# Fitting an antibody to a PRC-barrel surface

Let us begin with the surface our antibody covers. The target is a PRC-barrel domain-containing protein from Alphaproteobacteria, and it presents a loop rich in glycine and leucine. Around that loop lie strands bearing charged side chains, a short helical stretch and a second, acidic loop.

Here is the target: MTARKPAHPLIPADRVNGTDVVSKAGDKLGKIEDVAIEKVSGEVAYAILSFGGLLGLGARYHPVPWRLLKYDVDKGAYVIPLDKADLEKAPTIDEAELSGWNDSVSRDAIFGYYSSYGVGPYWG

And here is the starting antibody Fv: VH: EVQLVQSGAEVKKPGASVKVSCKASGYNFTRLVIHWVRQAPGQGLEWIGGINIKKGIIIYRRKFQGRVTMTADTSTSTVYMELSSLRSEDTAVYYCARAPNMNLAYWGQGTLVTVSS VL: DVQVTQSPSSLSASVGDRVTITCRSSQSLLDDYGFNALSWYLHKPGKAPQLLIYEASNRASGVPDRFSGSGSGTDFTLTISSLQPEDFATYYCMQYYSLPLTFGQGTKVEIK

The predicted pose of the binder on its target:
């Protein structure tokens, strides 16, 4: 019997943005600012997390492989297997450059950091 | 890499206005956050305000509220800072700076504004 | 407003010296996410400021290993482990914990 599936198994892209991201311990890590979609496959490659901010005048931006995000219905938030210290060491990106993002160095830094979490490169 | 190129030096009389431009090269201009910072002779750096173009958020330091206006022109990828009712104390080099990731990583070359009688 | 105060205001040093500059904030810069909202800049006459350190301890891209930042809360330090000729400049800390963004008064590092 599958009649008791969680409501809303699909989410519009603009509702993903602004959703809280928390650690496994429940510590608030930030919010989803945007998602990066691989053009050919249509798969979501990364969530772009924003941390802090000065009334929209500056936030930290971290690309996190989408496969690491698990939605928790009870928390109303995505859970990732990183704490604050892990994110401090994690790669950042310049959000303004996403549309021209084809630098293999950025990809290598992201893959190098997150490979220990069991996710492979989206461009393979 | 983002380049920020500012307009040239200006000489103004007290009471006038100045409008400094900051052209941002070749990116998704609307996603930029641009800050303005100045340095008066013999003084340190002073934040004036900032603009988040995508979100339409503009915030001025209280000291400049009422005298400063920041605007963006997406068709030319240019941000402007206009300062009115100029005083001799406004003599400074004015910088635009881009603030990815809560830091001022990219700066324009600076625009000297001299206010003298 | 959050104020940051640097020490010393100036110093004289020789190439190869270890240089230490401190920045003290009027309140803690440790944000709700556990990051210290403090950055360090280098500024030479006639040039734009250059970001050296962000989040108190992270070197910006292209910044040499001799530059390091440390500290947390209210007390922060920029260290240049072995001063080079191109390092003679004025150094600024900046807090970005809250608006307005505020800079220290600067520390001028001079050759001698």
């Amino acid at each position: 019997m599958t009649a008791r599936k969680p409501a809303h198994p699909l989410i519009p892209a603009d509702r993903v943005n602004g959703t809280d991201v928390v650690s496994k311990a429940g510590d608030k890590l930030g919010k989803i600012e945007d998602v990066a979609i691989e053009k050919v496959s249509g798969e979501v490659a990364y969530a772009i997390l924003s941390f802090g901010g000065l009334l929209g005048l500056g936030a930290r931006y971290h690309p996190v492989p989408w496969r690491l995000l698990k939605y928790d219905v009870d928390k109303g938030a995505y859970v990732i297997p990183l704490d604050k210290a892990d994110l401090e060491k994690a790669p950042t990106i310049d959000e303004a450059e996403l549309s021209g993002w084809n630098d293999s160095v950025s990809r290598d830094a992201i893959f190098g950091y997150y490979s220990s979490y069991g996710v492979g490169p989206y461009w393979g | 890499e983002v380049q920020l190129v500012q307009s040239g030096a200006e000489v103004k009389k007290p009471g006038a206005s100045v409008k400094v431009s900051c052209k941002a090269s070749g990116y998704n201009f609307t996603r930029l956050v641009i800050h303005w910072v100045r340095q008066a002779p013999g003084q340190g750096l002073e934040w004036i305000g900032g603009i988040n173009i995508k979100k339409g958020i503009i915030i001025y330091r209280r000291k400049f509220q009422g005298r400063v206006t920041m605007t963006a022109d997406t068709s030319t990828s240019t941000v402007y800072m206009e300062l009115s009712s100029l005083r001799s104390e406004d003599t400074a080099v004015y910088y635009c700076a881009r603030a990815p990731n809560m830091n001022l990583a990219y700066w324009g070359q600076g625009t000297l504004v001299t206010v003298s009688s | 407003d959050v104020q940051v105060t640097q020490s010393p205001s100036s110093l004289s040093a020789s190439v190869g010296d270890r240089v230490t500059i401190t920045c003290r904030s009027s309140q803690s810069l440790l944000d709700d996410y556990g990051f210290n909202a403090l950055s360090w800049y280098l500024h030479k006459p006639g040039k734009a400021p250059q970001l050296l350190i962000y989040e108190a301890s992270n070197r910006a891209s292209g910044v040499p290993d001799r530059f390091s930042g440390s500290g947390s809360g209210t007390d922060f330090t920029l260290t240049i482990s072995s001063l080079q000729p191109e390092d003679f400049a004025t150094y600024y800390c900046m807090q970005y914990y809250s608006l307005p963004l505020t800079f220290g008064q600067g520390t001028k590092v001079e050759i001698k």

We number residues sequentially along each chain, without an antibody numbering scheme. Every structure and every change in binding here is computed, and none is measured. Each step mutates the parent sequence, meaning the best design so far, and is compared with it.

## 1. Heavy-chain M102R

We start in CDR-H3, where heavy-chain M102 rests against target G53, G58 and A59. Replacing it with arginine is predicted to be deleterious, so we keep methionine. The variant yields no reliable pose, but a charge is plausibly unwelcome against these small, uncharged residues.

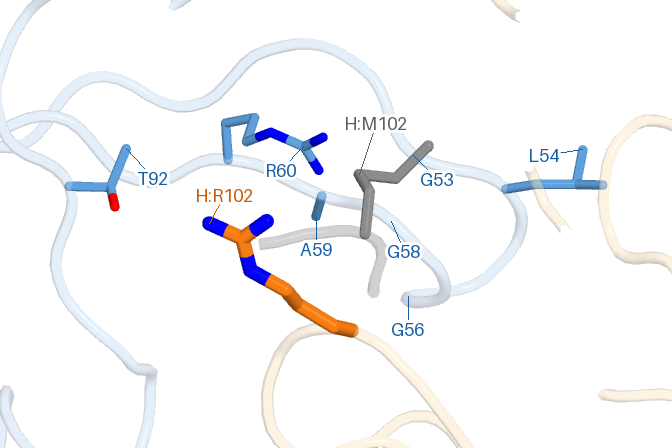
Heavy-chain M102R, with the old side chain gray, the new one orange, and target residues including G53, G58 and A59 blue. Here and below, any dashes link polar atoms that lie close in one sampled model; the description keeps to bonds found in a majority of the models.

## 2. Heavy-chain K54R

Heavy-chain K54, in CDR-H2, only grazes target D34. What if it becomes arginine? The mutation is predicted to be neutral, and the parent sequence stands. Arginine does form a salt bridge with target E33, but heavy-chain K55 already pairs with that residue, so a second partner may add little.

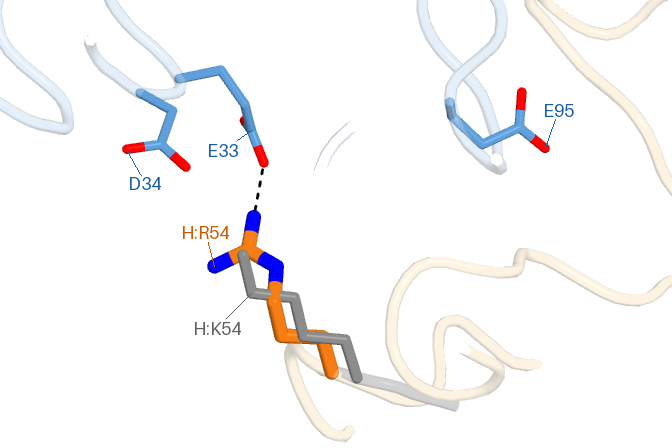
Heavy-chain K54R beside target E33, D34 and E95.

## 3. Heavy-chain G50S

Next, serine replaces heavy-chain G50, a CDR-H2 residue in marginal contact with target L57. This is predicted to be deleterious, and glycine stays. We have no dependable structure to inspect, though there may be too little room here for even a small side chain.

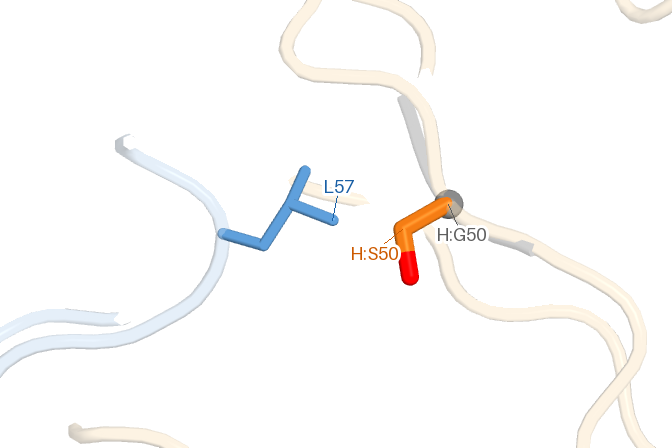
Heavy-chain G50S, laid onto the earlier design's pose, near target L57.

## 4. Heavy-chain M102N and light-chain F35Y

Now two mutations arrive together. Heavy-chain M102, lying on target G53, G58 and A59, becomes asparagine. Light-chain F35, which sits in CDR-L1 against target F51, R60 and E88, becomes tyrosine.

The pair is predicted to be deleterious and is dropped. Both add polarity at packing positions, which may be costly, but the new contacts are uncertain and we cannot apportion blame.

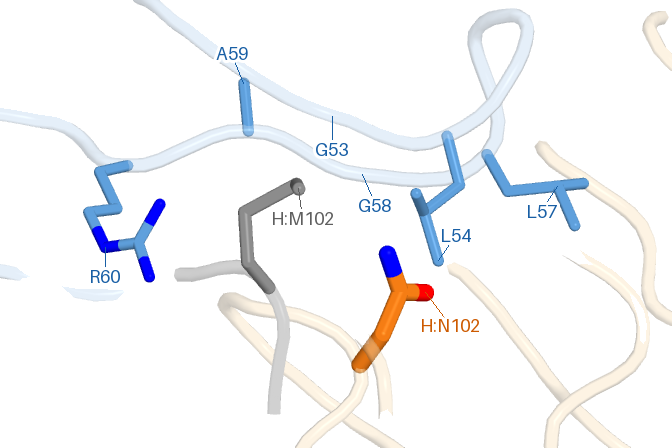
Heavy-chain M102N among target G53, L54, G58 and A59.

## 5. Heavy-chain R98S

In CDR-H3, heavy-chain R98 forms a salt bridge with target D94. Shortening it to serine is predicted to be deleterious, so arginine remains. No trustworthy pose emerges, but serine cannot offer the acidic loop a positive charge, and that is the likely cost.

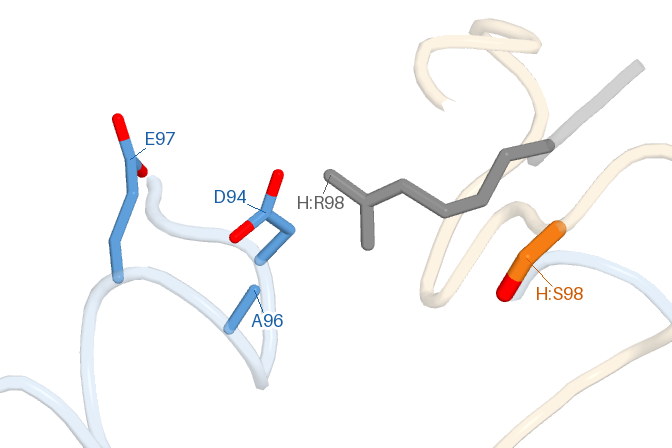
Heavy-chain R98S with target D94, A96 and E97.

## 6. Heavy-chain N101L

Heavy-chain N101, also in CDR-H3, leans on target R60, hydrogen-bonds to the backbone of target Y61 and I93, and shares a backbone-to-backbone hydrogen bond with target A59. Leucine here is predicted to be deleterious, and we keep asparagine. The variant cannot be placed with confidence. Leucine is similar in size, so its side chain's inability to hydrogen-bond is a reasonable suspect.

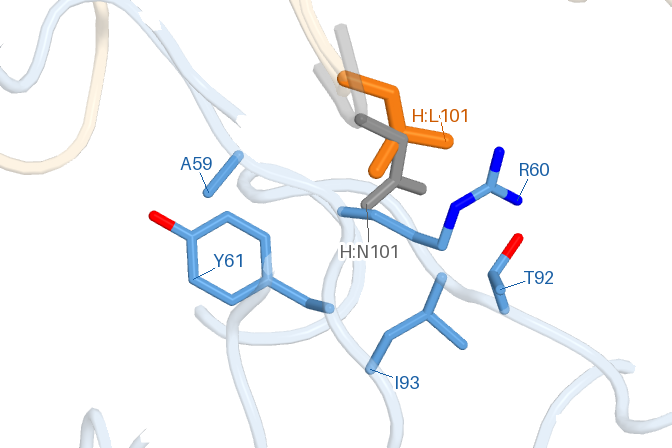
Heavy-chain N101L with target A59, R60, Y61 and I93.

## 7. Heavy-chain Y27M

Over in CDR-H1, heavy-chain Y27 brushes target A96. The change to methionine is predicted to be beneficial, and it enters the parent sequence.

Methionine itself makes the same faint contact. The gains are nearby: heavy-chain N28 now settles against target A96, and heavy-chain R31 against target E95. Perhaps the mutation works indirectly, letting CDR-H1 sit differently on the acidic loop.

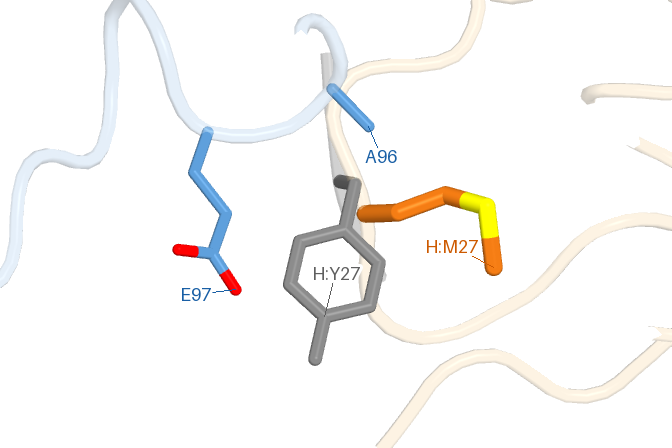
Heavy-chain Y27M near target A96 and E97.

## 8. Heavy-chain I51W

Heavy-chain I51, in CDR-H2, scarcely reaches target L57. What about tryptophan? It is predicted to be strongly deleterious, and isoleucine stays. Without a reliable pose, we can only suggest that the bulky ring distorts this part of the antibody.

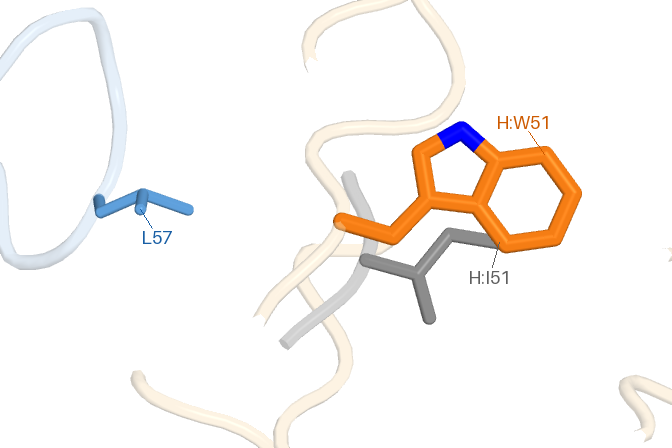
Heavy-chain I51W near target L57.

## 9. Heavy-chain N101H

We return to heavy-chain N101, this time with histidine. In the current parent sequence, asparagine contacts target R60 and hydrogen-bonds to the backbone of target Y61 and I93. The swap is predicted to be deleterious and is not kept.

Histidine lies against target A59 and R60 without those hydrogen bonds. Target L57 gains a contact with heavy-chain M102, but loses its backbone hydrogen bond with heavy-chain H35 and its packing with heavy-chain W47. Taken with leucine, this suggests that asparagine's particular hydrogen-bonding geometry matters.

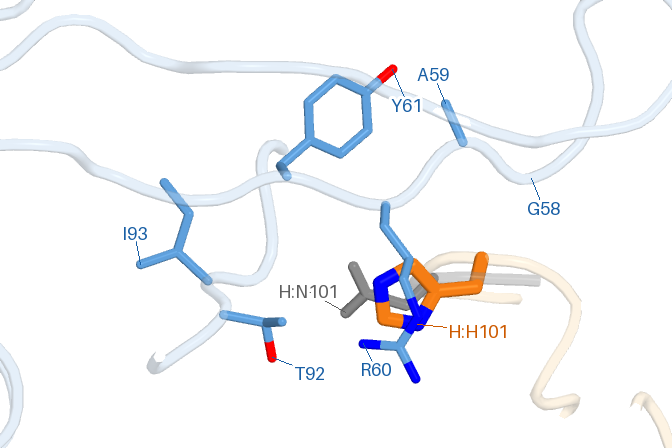
Heavy-chain N101H with target A59, R60, Y61 and I93.

## 10. Heavy-chain G50W and Y106H

Here tryptophan replaces heavy-chain G50, at the fringe of target L57, while histidine replaces heavy-chain Y106, a CDR-H3 residue that skims target D94. The combination is predicted to be strongly deleterious, and neither is retained. No dependable pose results. Crowding at position 50 would fit the serine result, but either mutation could contribute.

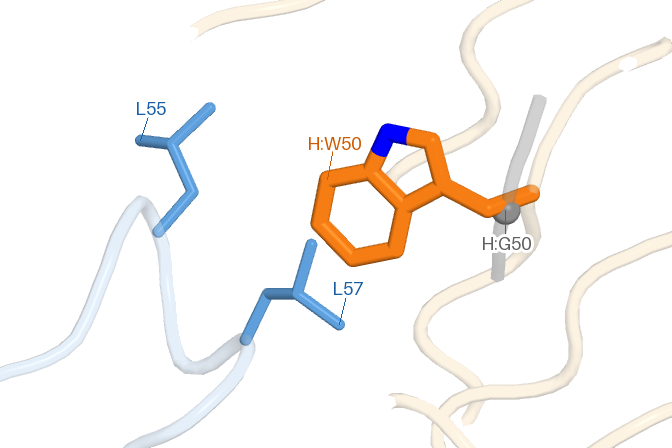
Heavy-chain G50W beside target L55 and L57.

## 11. Light-chain Y96N

Light-chain Y96, in CDR-L3, makes only glancing contact with target L54. Asparagine in its place is predicted to be beneficial, so the parent sequence now carries it alongside heavy-chain M27. The new residue touches L54 just as lightly, and the contacts do not explain the gain.

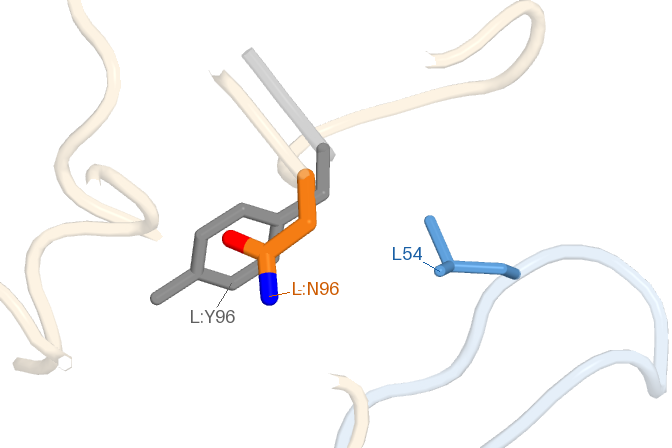
Light-chain Y96N near target L54.

## 12. Heavy-chain G56D

Heavy-chain G56, in CDR-H2, has no consistent contact with the target. Introducing aspartate is predicted to be neutral, leaving the parent sequence unchanged. Aspartate finds no steady partner either, so this position probably lies outside the working interface.

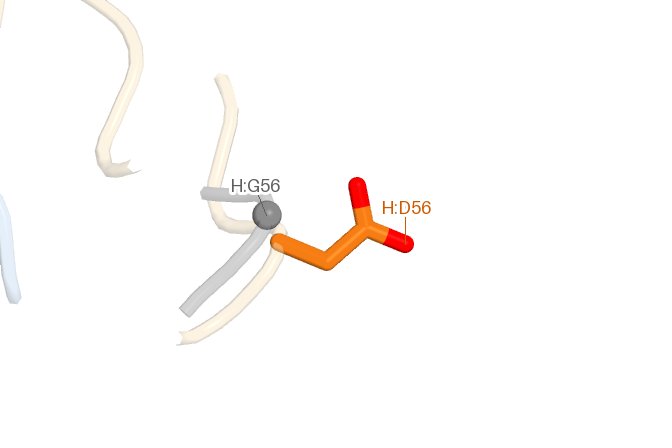
Heavy-chain G56D, with no target residue close enough to be drawn.

## 13. Heavy-chain Y106N

Now heavy-chain Y106, with its slight touch on target D94, changes alone, to asparagine. This step is predicted to be strongly deleterious, and tyrosine stays. There is no reliable pose, and so faint a contact hardly explains the loss. The tyrosine ring may support the shape of CDR-H3, which would also fit the earlier pair containing histidine.

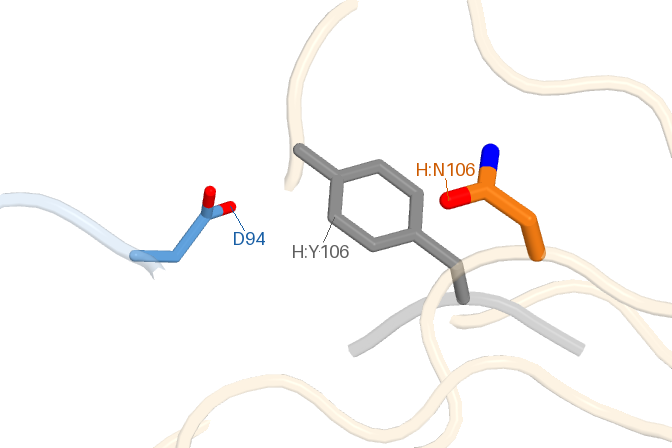
Heavy-chain Y106N near target D94.

## 14. Heavy-chain M102Y

Heavy-chain M102 currently nestles against target G53, L54, G58 and A59. Tyrosine at this position is predicted to be strongly deleterious, so methionine remains.

The ring touches the same residues, while heavy-chain R31 loses its contact with target L98. That explains little of so large an effect. Considering arginine and asparagine too, we might infer that this site prefers a side chain both flexible and nonpolar.

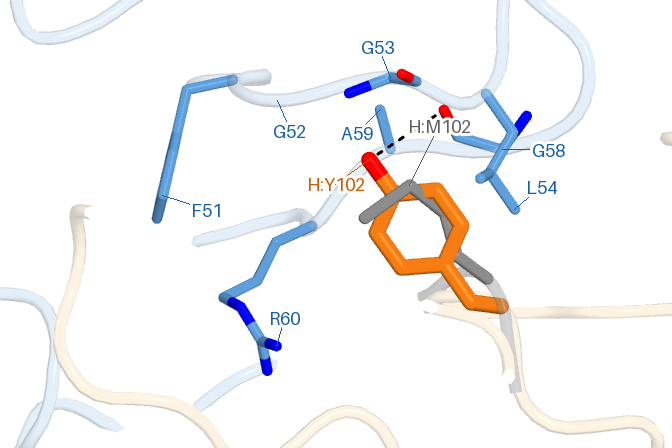
Heavy-chain M102Y among target G53, L54, G58 and A59.

## 15. Heavy-chain M27Y and light-chain A37L

Heavy-chain M27, grazing target A96, reverts to tyrosine. Meanwhile light-chain A37, a CDR-L1 residue with no steady target contact, becomes leucine. Together they are predicted to be beneficial, and both are carried forward.

The restored tyrosine has no consistent target contact, leucine just reaches target R60, and light-chain D32 loses a backbone hydrogen bond to target K84. These contacts offer no clear explanation. Leucine might firm up CDR-L1, but neither mutation is tested alone on this parent sequence, so neither earns the credit.

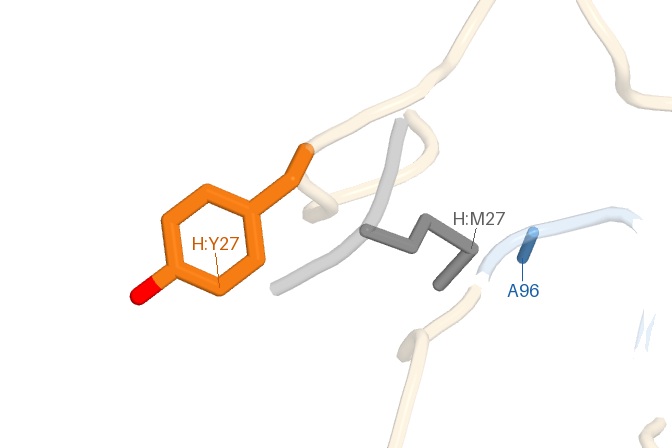
Heavy-chain M27Y near target A96.

## The resulting design

The best design overall comes from step 15: VH: EVQLVQSGAEVKKPGASVKVSCKASGYNFTRLVIHWVRQAPGQGLEWIGGINIKKGIIIYRRKFQGRVTMTADTSTSTVYMELSSLRSEDTAVYYCARAPNMNLAYWGQGTLVTVSS VL: DVQVTQSPSSLSASVGDRVTITCRSSQSLLDDYGFNLLSWYLHKPGKAPQLLIYEASNRASGVPDRFSGSGSGTDFTLTISSLQPEDFATYYCMQNYSLPLTFGQGTKVEIK

Because heavy-chain position 27 is tyrosine again, it differs from the start only by light-chain A37L and Y96N. That net change is predicted to be strongly beneficial, with moderate confidence in the modelled interface.

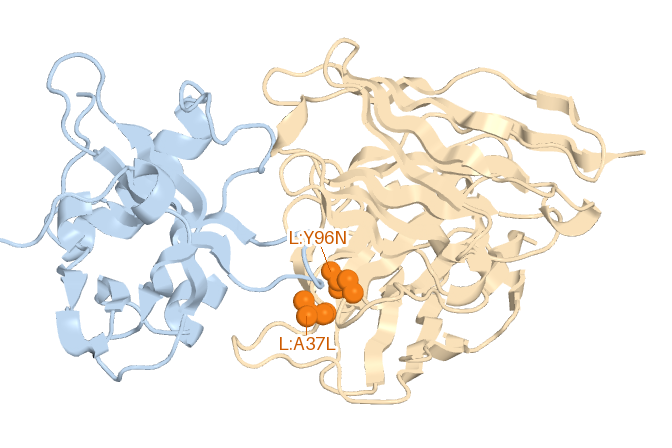
The whole final complex, with the target pale blue, the binder pale orange, and side chains that differ from the start as orange spheres.

## What this target wants

First, the predictions favor nonpolar cover for the glycine- and leucine-rich loop. Flexible heavy-chain M102 lies along it, while heavy-chain V33, H35, W47 and I59 and light-chain L99 gather around target L57. Nearby, aromatic light-chain Y33 and F35 cover target F51.

Second, they favor matched polar partners. Heavy-chain R98 pairs with target D94, and asparagine is preferred at heavy-chain 101, although its hydrogen bond in the final model goes to target T92. That model also pairs heavy-chain R31 with target D34, heavy-chain K54 and K55 with target E33, and light-chain E55 and D32 with target R60 and K84, respectively. Most of these salt bridges are untested by mutation.

Finally, positions that hardly meet the target matter too. The predictions favor light-chain N96 with L37, and keeping heavy-chain G50, I51 and Y106. They argue against added bulk at heavy-chain 50 or 51, against losing the charge at 98 or the tyrosine at 106, and against a charged or aromatic replacement at 102.